# A nanobody interface with acid sugar phosphatase

The target is an acid sugar phosphatase from Bacillota: MTKETLLKETDAFLFDLDGTVYLDETPIGDVKGTLARLRAMHKRIVFLTNNSSKTEAEYRQKLTRIGLWGEGDLVYTSAMATAEHVAARFPHKRVYLLATDAVKEEFSRTVPLVEEAPDVVILAYDTTLTFAKMKRFNEFLAGGAVFLATHPDAVCPTAGVSMPDVGAFLELFYTSSGRRPDLIVGKPGTAMGEGLERRLGIPRTRMCMTGDRMHTDIRFGNNCGMHTVLVLSGETTEETMKNFPDRPDLVLPDVNALV

The starting binder is a nanobody (VHH): EVQLLESGGGLVQPGGSLRLSCAASGRSISFFLMAWFRQAPGKERELVSEINRYGVPFYADSVKGRFTISRDNSKNTLYLQMNSLKPEDTAVYYCNAFSQEDYIYKEYWGQGTLVTVSS

Computed backbone of the complex, before any changes:
Amino acid sequence: MTKETLLKETDAFLFDLDGTVYLDETPIGDVKGTLARLRAMHKRIVFLTNNSSKTEAEYRQKLTRIGLWGEGDLVYTSAMATAEHVAARFPHKRVYLLATDAVKEEFSRTVPLVEEAPDVVILAYDTTLTFAKMKRFNEFLAGGAVFLATHPDAVCPTAGVSMPDVGAFLELFYTSSGRRPDLIVGKPGTAMGEGLERRLGIPRTRMCMTGDRMHTDIRFGNNCGMHTVLVLSGETTEETMKNFPDRPDLVLPDVNALV
Amino acid sequence: EVQLLESGGGLVQPGGSLRLSCAASGRSISFFLMAWFRQAPGKERELVSEINRYGVPFYADSVKGRFTISRDNSKNTLYLQMNSLKPEDTAVYYCNAFSQEDYIYKEYWGQGTLVTVSS
Repeated sequence: MTKETLLKETDAFLFDLDGTVYLDETPIGDVKGTLARLRAMHKRIVFLTNNSSKTEAEYRQKLTRIGLWGEGDLVYTSAMATAEHVAARFPHKRVYLLATDAVKEEFSRTVPLVEEAPDVVILAYDTTLTFAKMKRFNEFLAGGAVFLATHPDAVCPTAGVSMPDVGAFLELFYTSSGRRPDLIVGKPGTAMGEGLERRLGIPRTRMCMTGDRMHTDIRFGNNCGMHTVLVLSGETTEETMKNFPDRPDLVLPDVNALV
Repeated sequence: EVQLLESGGGLVQPGGSLRLSCAASGRSISFFLMAWFRQAPGKERELVSEINRYGVPFYADSVKGRFTISRDNSKNTLYLQMNSLKPEDTAVYYCNAFSQEDYIYKEYWGQGTLVTVSS
């Protein structure tokens, strides 16, 4: 597929964050200019992340601070997608969320939360996790609540040592409870893509997922029937991409090669 | 892909009982979260009962103690035993199945079966 054809067939561009639009606090090349050119073409810009440790407002503040945020853009986190899915599929159920206080507050604006006797339990990336929280969650799993997770990522990369992510927490709770989630919402899961379609009013076939990871970003786009762009500015190299069955529509050195 | 076909609805007097069945075809329901929803005229569709793939049930407060959900994976069938029926239980009852396989979310609905509780 040519770059020109992809641009013609795309109304909304979905961008993963670290490795795609920035590294830590530093935009990748002239990504500010790239996003401005896409907006001038009347393309919707969505900043998409599996990371459920922070709120939409926190990500928007960061994007504004580093100069990437534009009027009409959207931040969409796996926690936001999970809240919307729960509101639609599990109305009136008692919902418990294992998350930071800030994410719980954001989530509660869509889905009221309880601290006892839940019918649904949700595992998010709680960077304030304690044994007391693990004990409560495990007890709820044993009680038979519906089990959701915001995303499957096993590790959260850092500049130094990678940190355990929700995928690691899933193995912890599988060991103690024997339970796996009934649904994992975030990438590469199609439930997150359904949420985006409802949010934007744009068919998934007119969306483009741009990211640096094959098994998360490219697999997500392929699972959802989106266009896909792999960028080599992050985790994946041309050599390592061959280890995966998924195939991107385009491979670019970085996001700035789009326009 | 899964097809769901409900049966067992009908007219019953208050205090009576009915047993609903939902026969699934096309694929085993052993991986699915299975549920009964109902929709009374002029009302929103509401969850009645649900049973996860491990056999653990959930009941809405309005039916707890009166209704029993069960599944028989060998017959690929979901059941709802409804006892002590009340006029407010009058609705079309829908079978629902949902799962995720290889991150692909799948949800299926039956066409419904009518239950009328008339005094």

The target site combines charged residues (Arg89, Lys93, Asp119) with hydrophobic ones (Phe90, Val146, Leu183, Ile184). The binder's CDR2 loop lies near target Lys93, Asp119 and Gly144, while its CDR3 reaches from target Arg89 toward Thr190 and Asn223.

Numbering is sequential along each chain and follows no antibody scheme. All structures and binding effects are computed, not measured. Each variant is compared with the parent sequence, meaning the best design so far.

## CDR2 and the middle of CDR3

N52Y replaces a binder asparagine that only grazes target Gly144 and Arg179. When introduced into this binder, it is predicted to impair binding severely. The tyrosine packs against target Phe90 and Val146 and hydrogen-bonds to Lys93, but binder Phe58, Asn96 and Phe98 lose contacts. The ring probably makes room at its neighbors' expense.

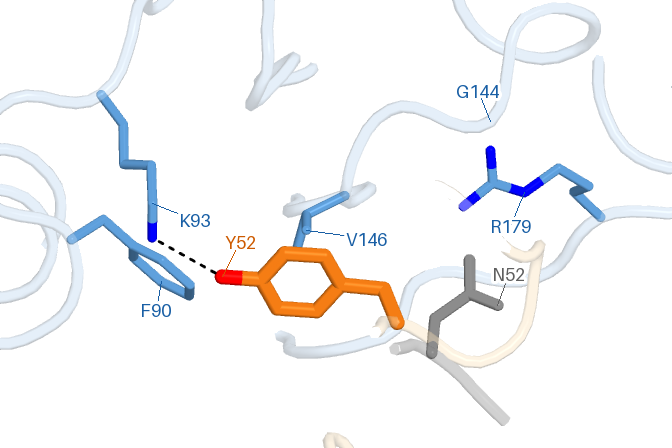
N52Y near target Phe90, Lys93 and Val146, with the old side chain gray, the new one orange and target residues blue. Only one of the repeated predictions is pictured each time, with dashes for its possible hydrogen bonds; the text goes by what most predictions agree on, which may be fewer bonds.

F58Y/Q100N alters both loops. Binder Phe58 rests on target Lys93 and Asp119, while binder Gln100 contacts target Leu183 and Ile184 and hydrogen-bonds to the latter's backbone. This variant's predicted binding is far weaker than that of the parent sequence. No reliable bound structure emerges, and neither mutation can be blamed individually.

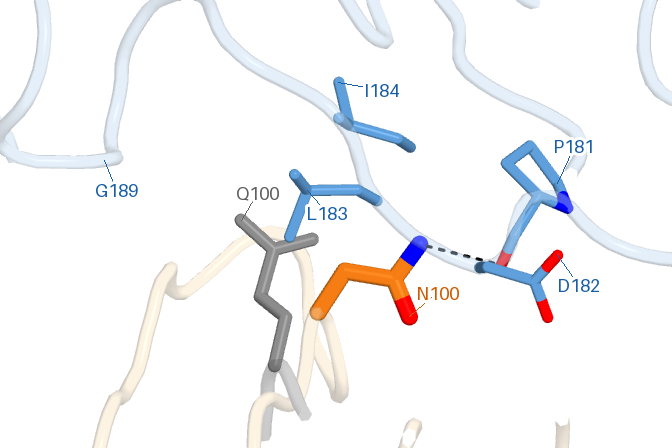
Q100N beside target Leu183 and Ile184.

D102W puts a bulky ring in place of a CDR3 aspartate that brushes target Arg219 and Asn223. With this mutation, modelled binding weakens sharply. The binder cannot be placed with confidence, so contacts offer no explanation.

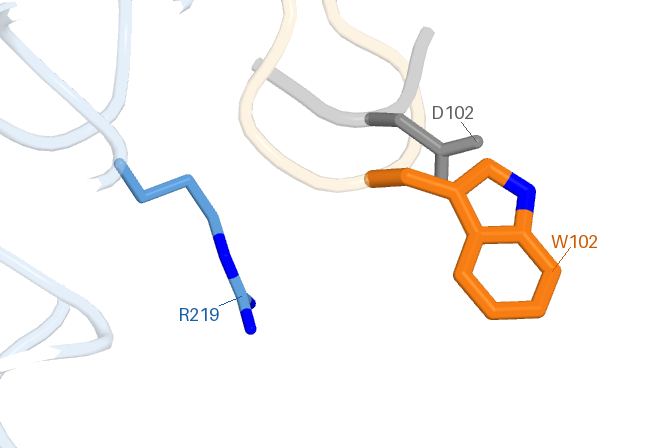
D102W beside target Arg219.

## Binder position 58 and target Asp119

F58W enlarges the aromatic side chain lying against target Lys93 and Asp119. It is a predicted gain for binding and enters the parent sequence. Tryptophan keeps both contacts and adds a hydrogen bond to Asp119. The likely advantage is its ring NH, a donor that phenylalanine lacks.

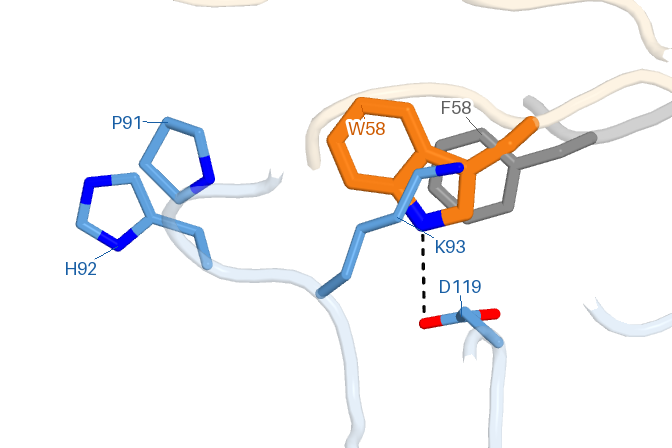
F58W with target His92, Lys93 and Asp119.

W58E exchanges that tryptophan, with its packing and hydrogen bond, for glutamate. The calculation suggests much poorer binding, so tryptophan stays. The glutamate sits close to target Asp119, where repulsion between like charges probably compounds the loss of the ring.

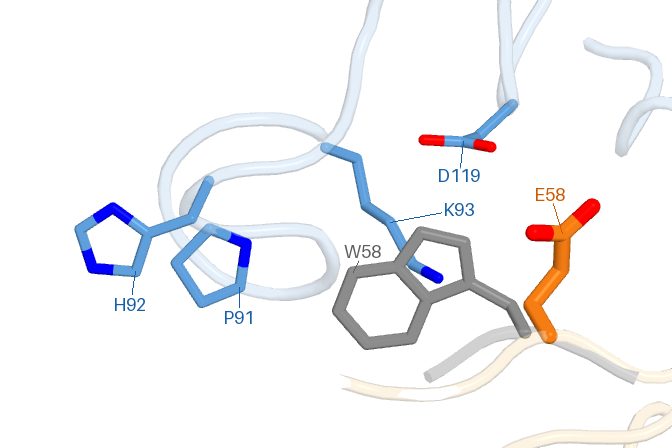
W58E with target His92, Lys93 and Asp119.

## Around target Arg89

F98M substitutes a flexible side chain for a CDR3 ring that, in the current parent sequence, leans on target Arg89 and Phe90. In this binder, it is predicted to improve binding, and it is carried forward. Methionine makes only light contacts, including with those two residues, while binder Leu33 gains packing against target Phe90. Removing the ring may let nearby residues settle more closely.

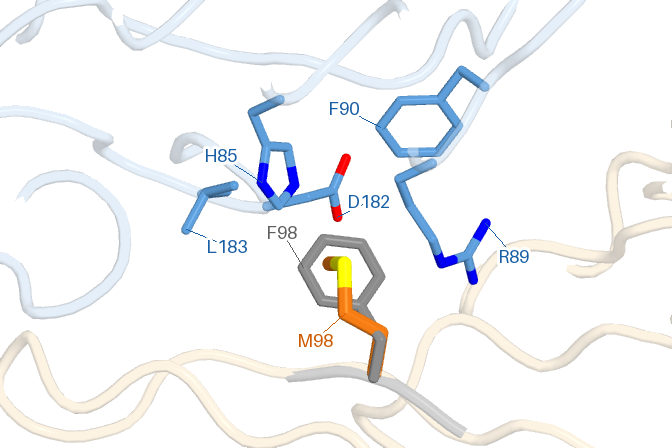
F98M among target His85, Arg89, Phe90 and Leu183.

E50Y replaces a CDR2 glutamate that forms salt bridges with target Arg89 and Lys93 and also touches Phe90. The variant's computed binding is far weaker than the parent's. Tyrosine reaches target Val146 and hydrogen-bonds to the Asp119 backbone, but both salt bridges disappear, as does the contact of binder Leu47 with target Pro91. A neutral ring seems a poor substitute for an acid paired with two positive charges.

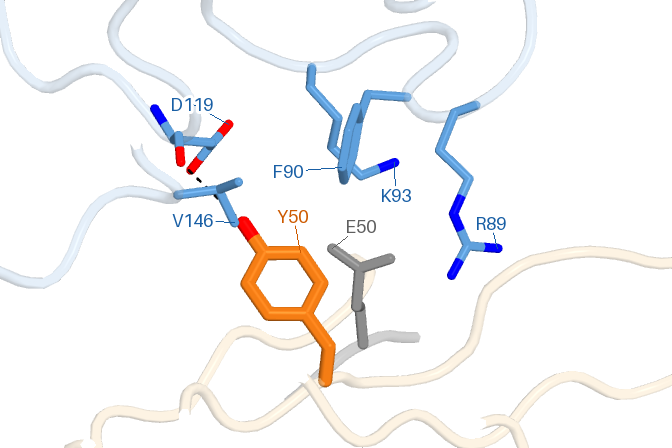
E50Y among target Arg89, Lys93, Asp119 and Val146.

N96D puts a negative charge where a CDR3 asparagine hydrogen-bonds to target Arg89. With this change, predicted binding holds steady, and the parent keeps asparagine. Aspartate makes a salt bridge to the arginine, while binder Tyr105 loses contact with target Glu194. Another acid may add little because binder Glu50 already pairs with that arginine.

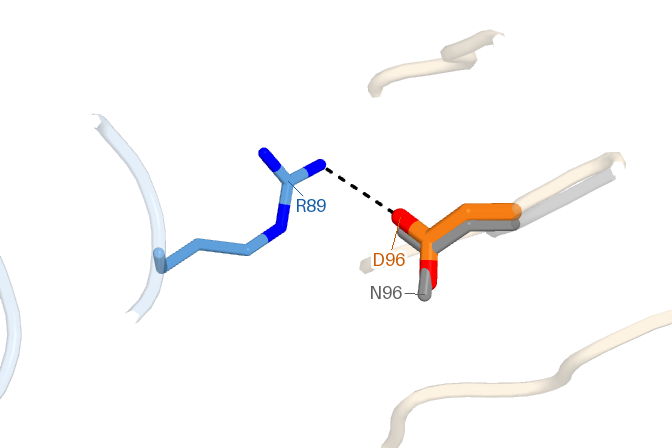
N96D beside target Arg89.

E50W/Y105S replaces the salt-bridging glutamate together with a CDR3 tyrosine that lies against target His85, Leu183, Ala191 and Glu194 and makes a backbone hydrogen bond to Thr190. The pair is a large predicted loss for binding. Tryptophan contacts target Phe90, Asp119 and Val146, serine scarcely reaches target Leu183, and several contacts shift elsewhere. Lost charge pairing and lost tyrosine packing may both contribute, but their shares cannot be separated.

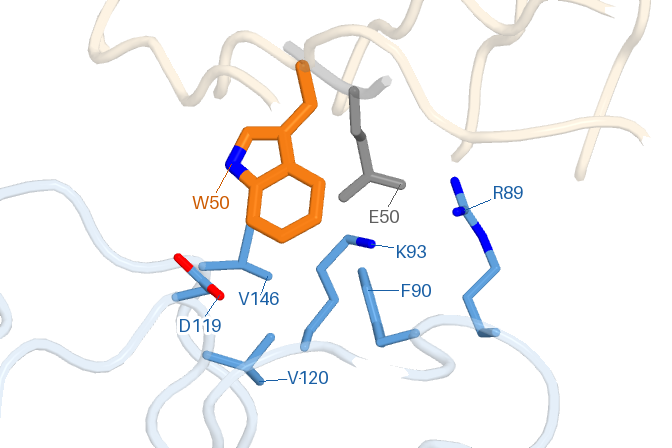
E50W among target Arg89, Phe90, Lys93, Asp119 and Val146.

## CDR2 along target Gly144

V56I slightly enlarges a binder side chain that skims target Gly143 and Gly144. Modelling suggests essentially unchanged binding, and valine stays. Isoleucine touches the glycines just as lightly, so its extra carbon apparently finds little to pack against.

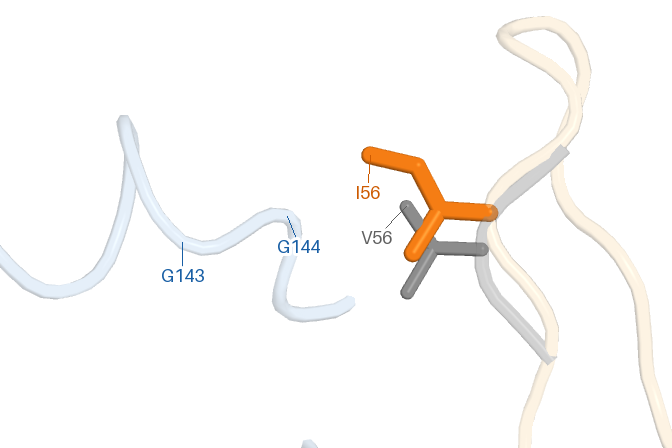
V56I beside target Gly143 and Gly144.

Y54Q/P57T changes binder Tyr54, which rests on target Arg179, and binder Pro57, which has no persistent target contact. Introduced together, the mutations are predicted to improve binding, and both are kept. Glutamine contacts target Gly144 as well as Arg179, while threonine still has no steady partner.

Nearby, binder Asn52 gains packing with target Val146, and binder Trp58 with target His92, although binder Glu50 and Gln100 lose some packing. A small adjustment of the loop could explain the result, but neither mutation can take the credit alone.

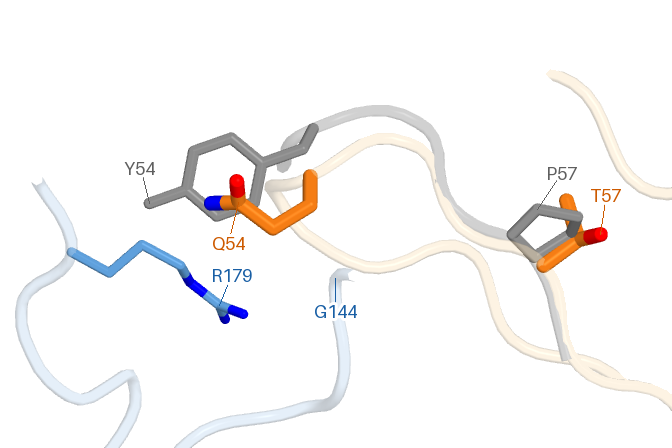
Y54Q/P57T with target Gly144 and Arg179.

## The target surface from Arg89 to Lys93

W58E/M98D introduces two acids. Binder Trp58 now lies against target His92, Lys93 and Asp119, hydrogen-bonding to the last, and binder Met98 rests on target Arg89. This variant is expected to bind far more weakly than the parent sequence. Its bound arrangement is too uncertain to interpret. The result agrees with W58E alone and leaves the effect of M98D unknown.

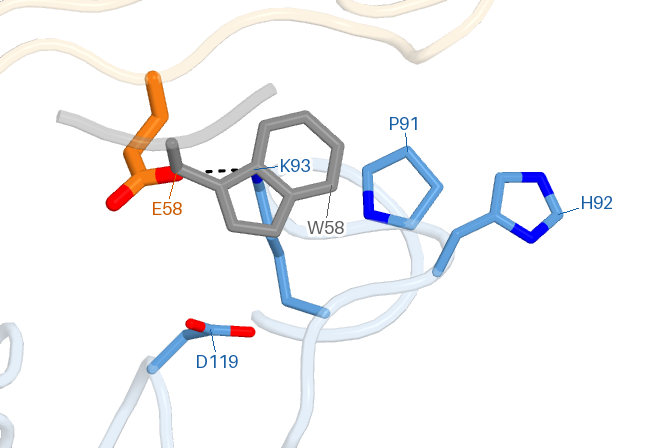
W58E near target Pro91, His92, Lys93 and Asp119.

## CDR3 near target Thr190

Y105Q removes the ring that spans target His85, Leu183, Ala191 and Glu194. With glutamine there, predicted binding weakens. The backbone hydrogen bond to target Thr190 survives but the packing does not, which suggests that the broad aromatic surface contributes in its own right.

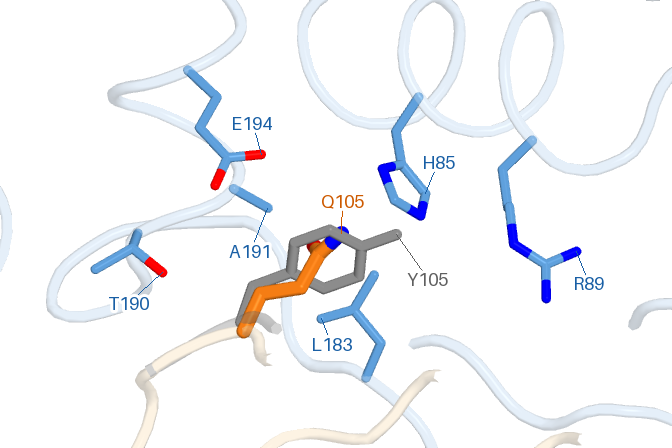
Y105Q among target His85, Leu183, Thr190, Ala191 and Glu194.

I104L moves the branch point of a binder side chain touching target Asn223. It is computed to be binding-neutral and is not adopted. Leucine keeps that contact, so either shape seems to fit. Added contacts from binder Gln100 and Tyr103 bring no evident benefit.

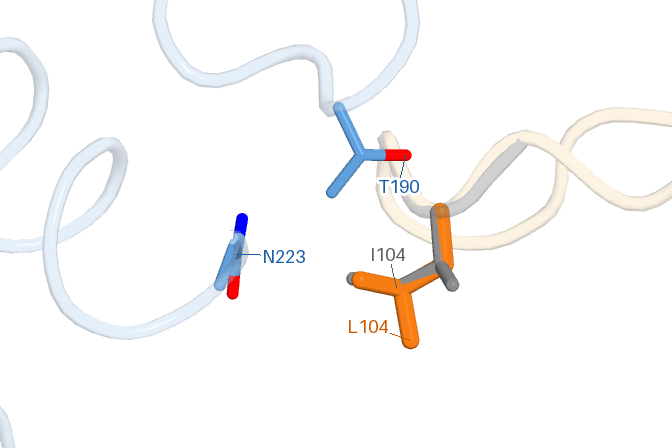
I104L beside target Thr190 and Asn223.

## The whole interface

The best design carries Y54Q/P57T/F58W/F98M and is predicted to bind far better than the starting nanobody, with a confidently modelled interface.

Its sequence is: EVQLLESGGGLVQPGGSLRLSCAASGRSISFFLMAWFRQAPGKERELVSEINRQGVTWYADSVKGRFTISRDNSKNTLYLQMNSLKPEDTAVYYCNAMSQEDYIYKEYWGQGTLVTVSS

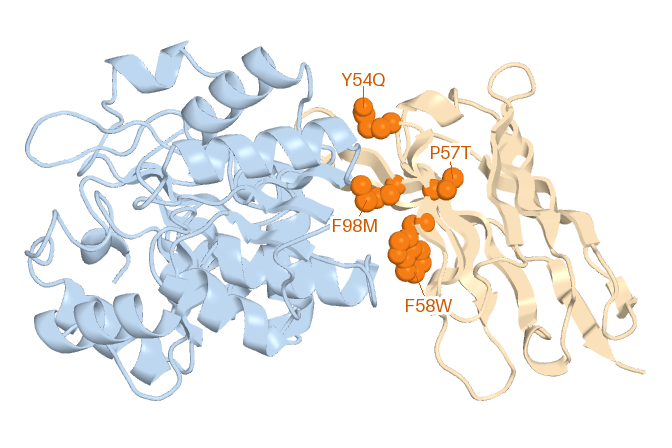
The final complex, with the target pale blue, the binder pale orange and the side chains changed by Y54Q/P57T/F58W/F98M as orange spheres.

In CDR2, the predictions favor an acid at position 50 to pair with target Arg89 and Lys93, and tryptophan at 58 to combine packing with a hydrogen bond to target Asp119. They support binder Gln54 and Thr57 as a pair.

In CDR3, they favor methionine over phenylalanine at 98 and an aromatic tyrosine at 105. Binder Asn96 and Glu107 give target Arg89 further polar partners, and binder Tyr103 packs broadly around target Ile184 and Pro188, although positions 103 and 107 are untested. Conservative changes at binder positions 56, 96 and 104 make little predicted difference.

The predictions argue against a negative charge at binder position 58 and against bulky rings at 50, 52 or 102. On this surface, they favor new contacts that leave the existing salt bridges intact.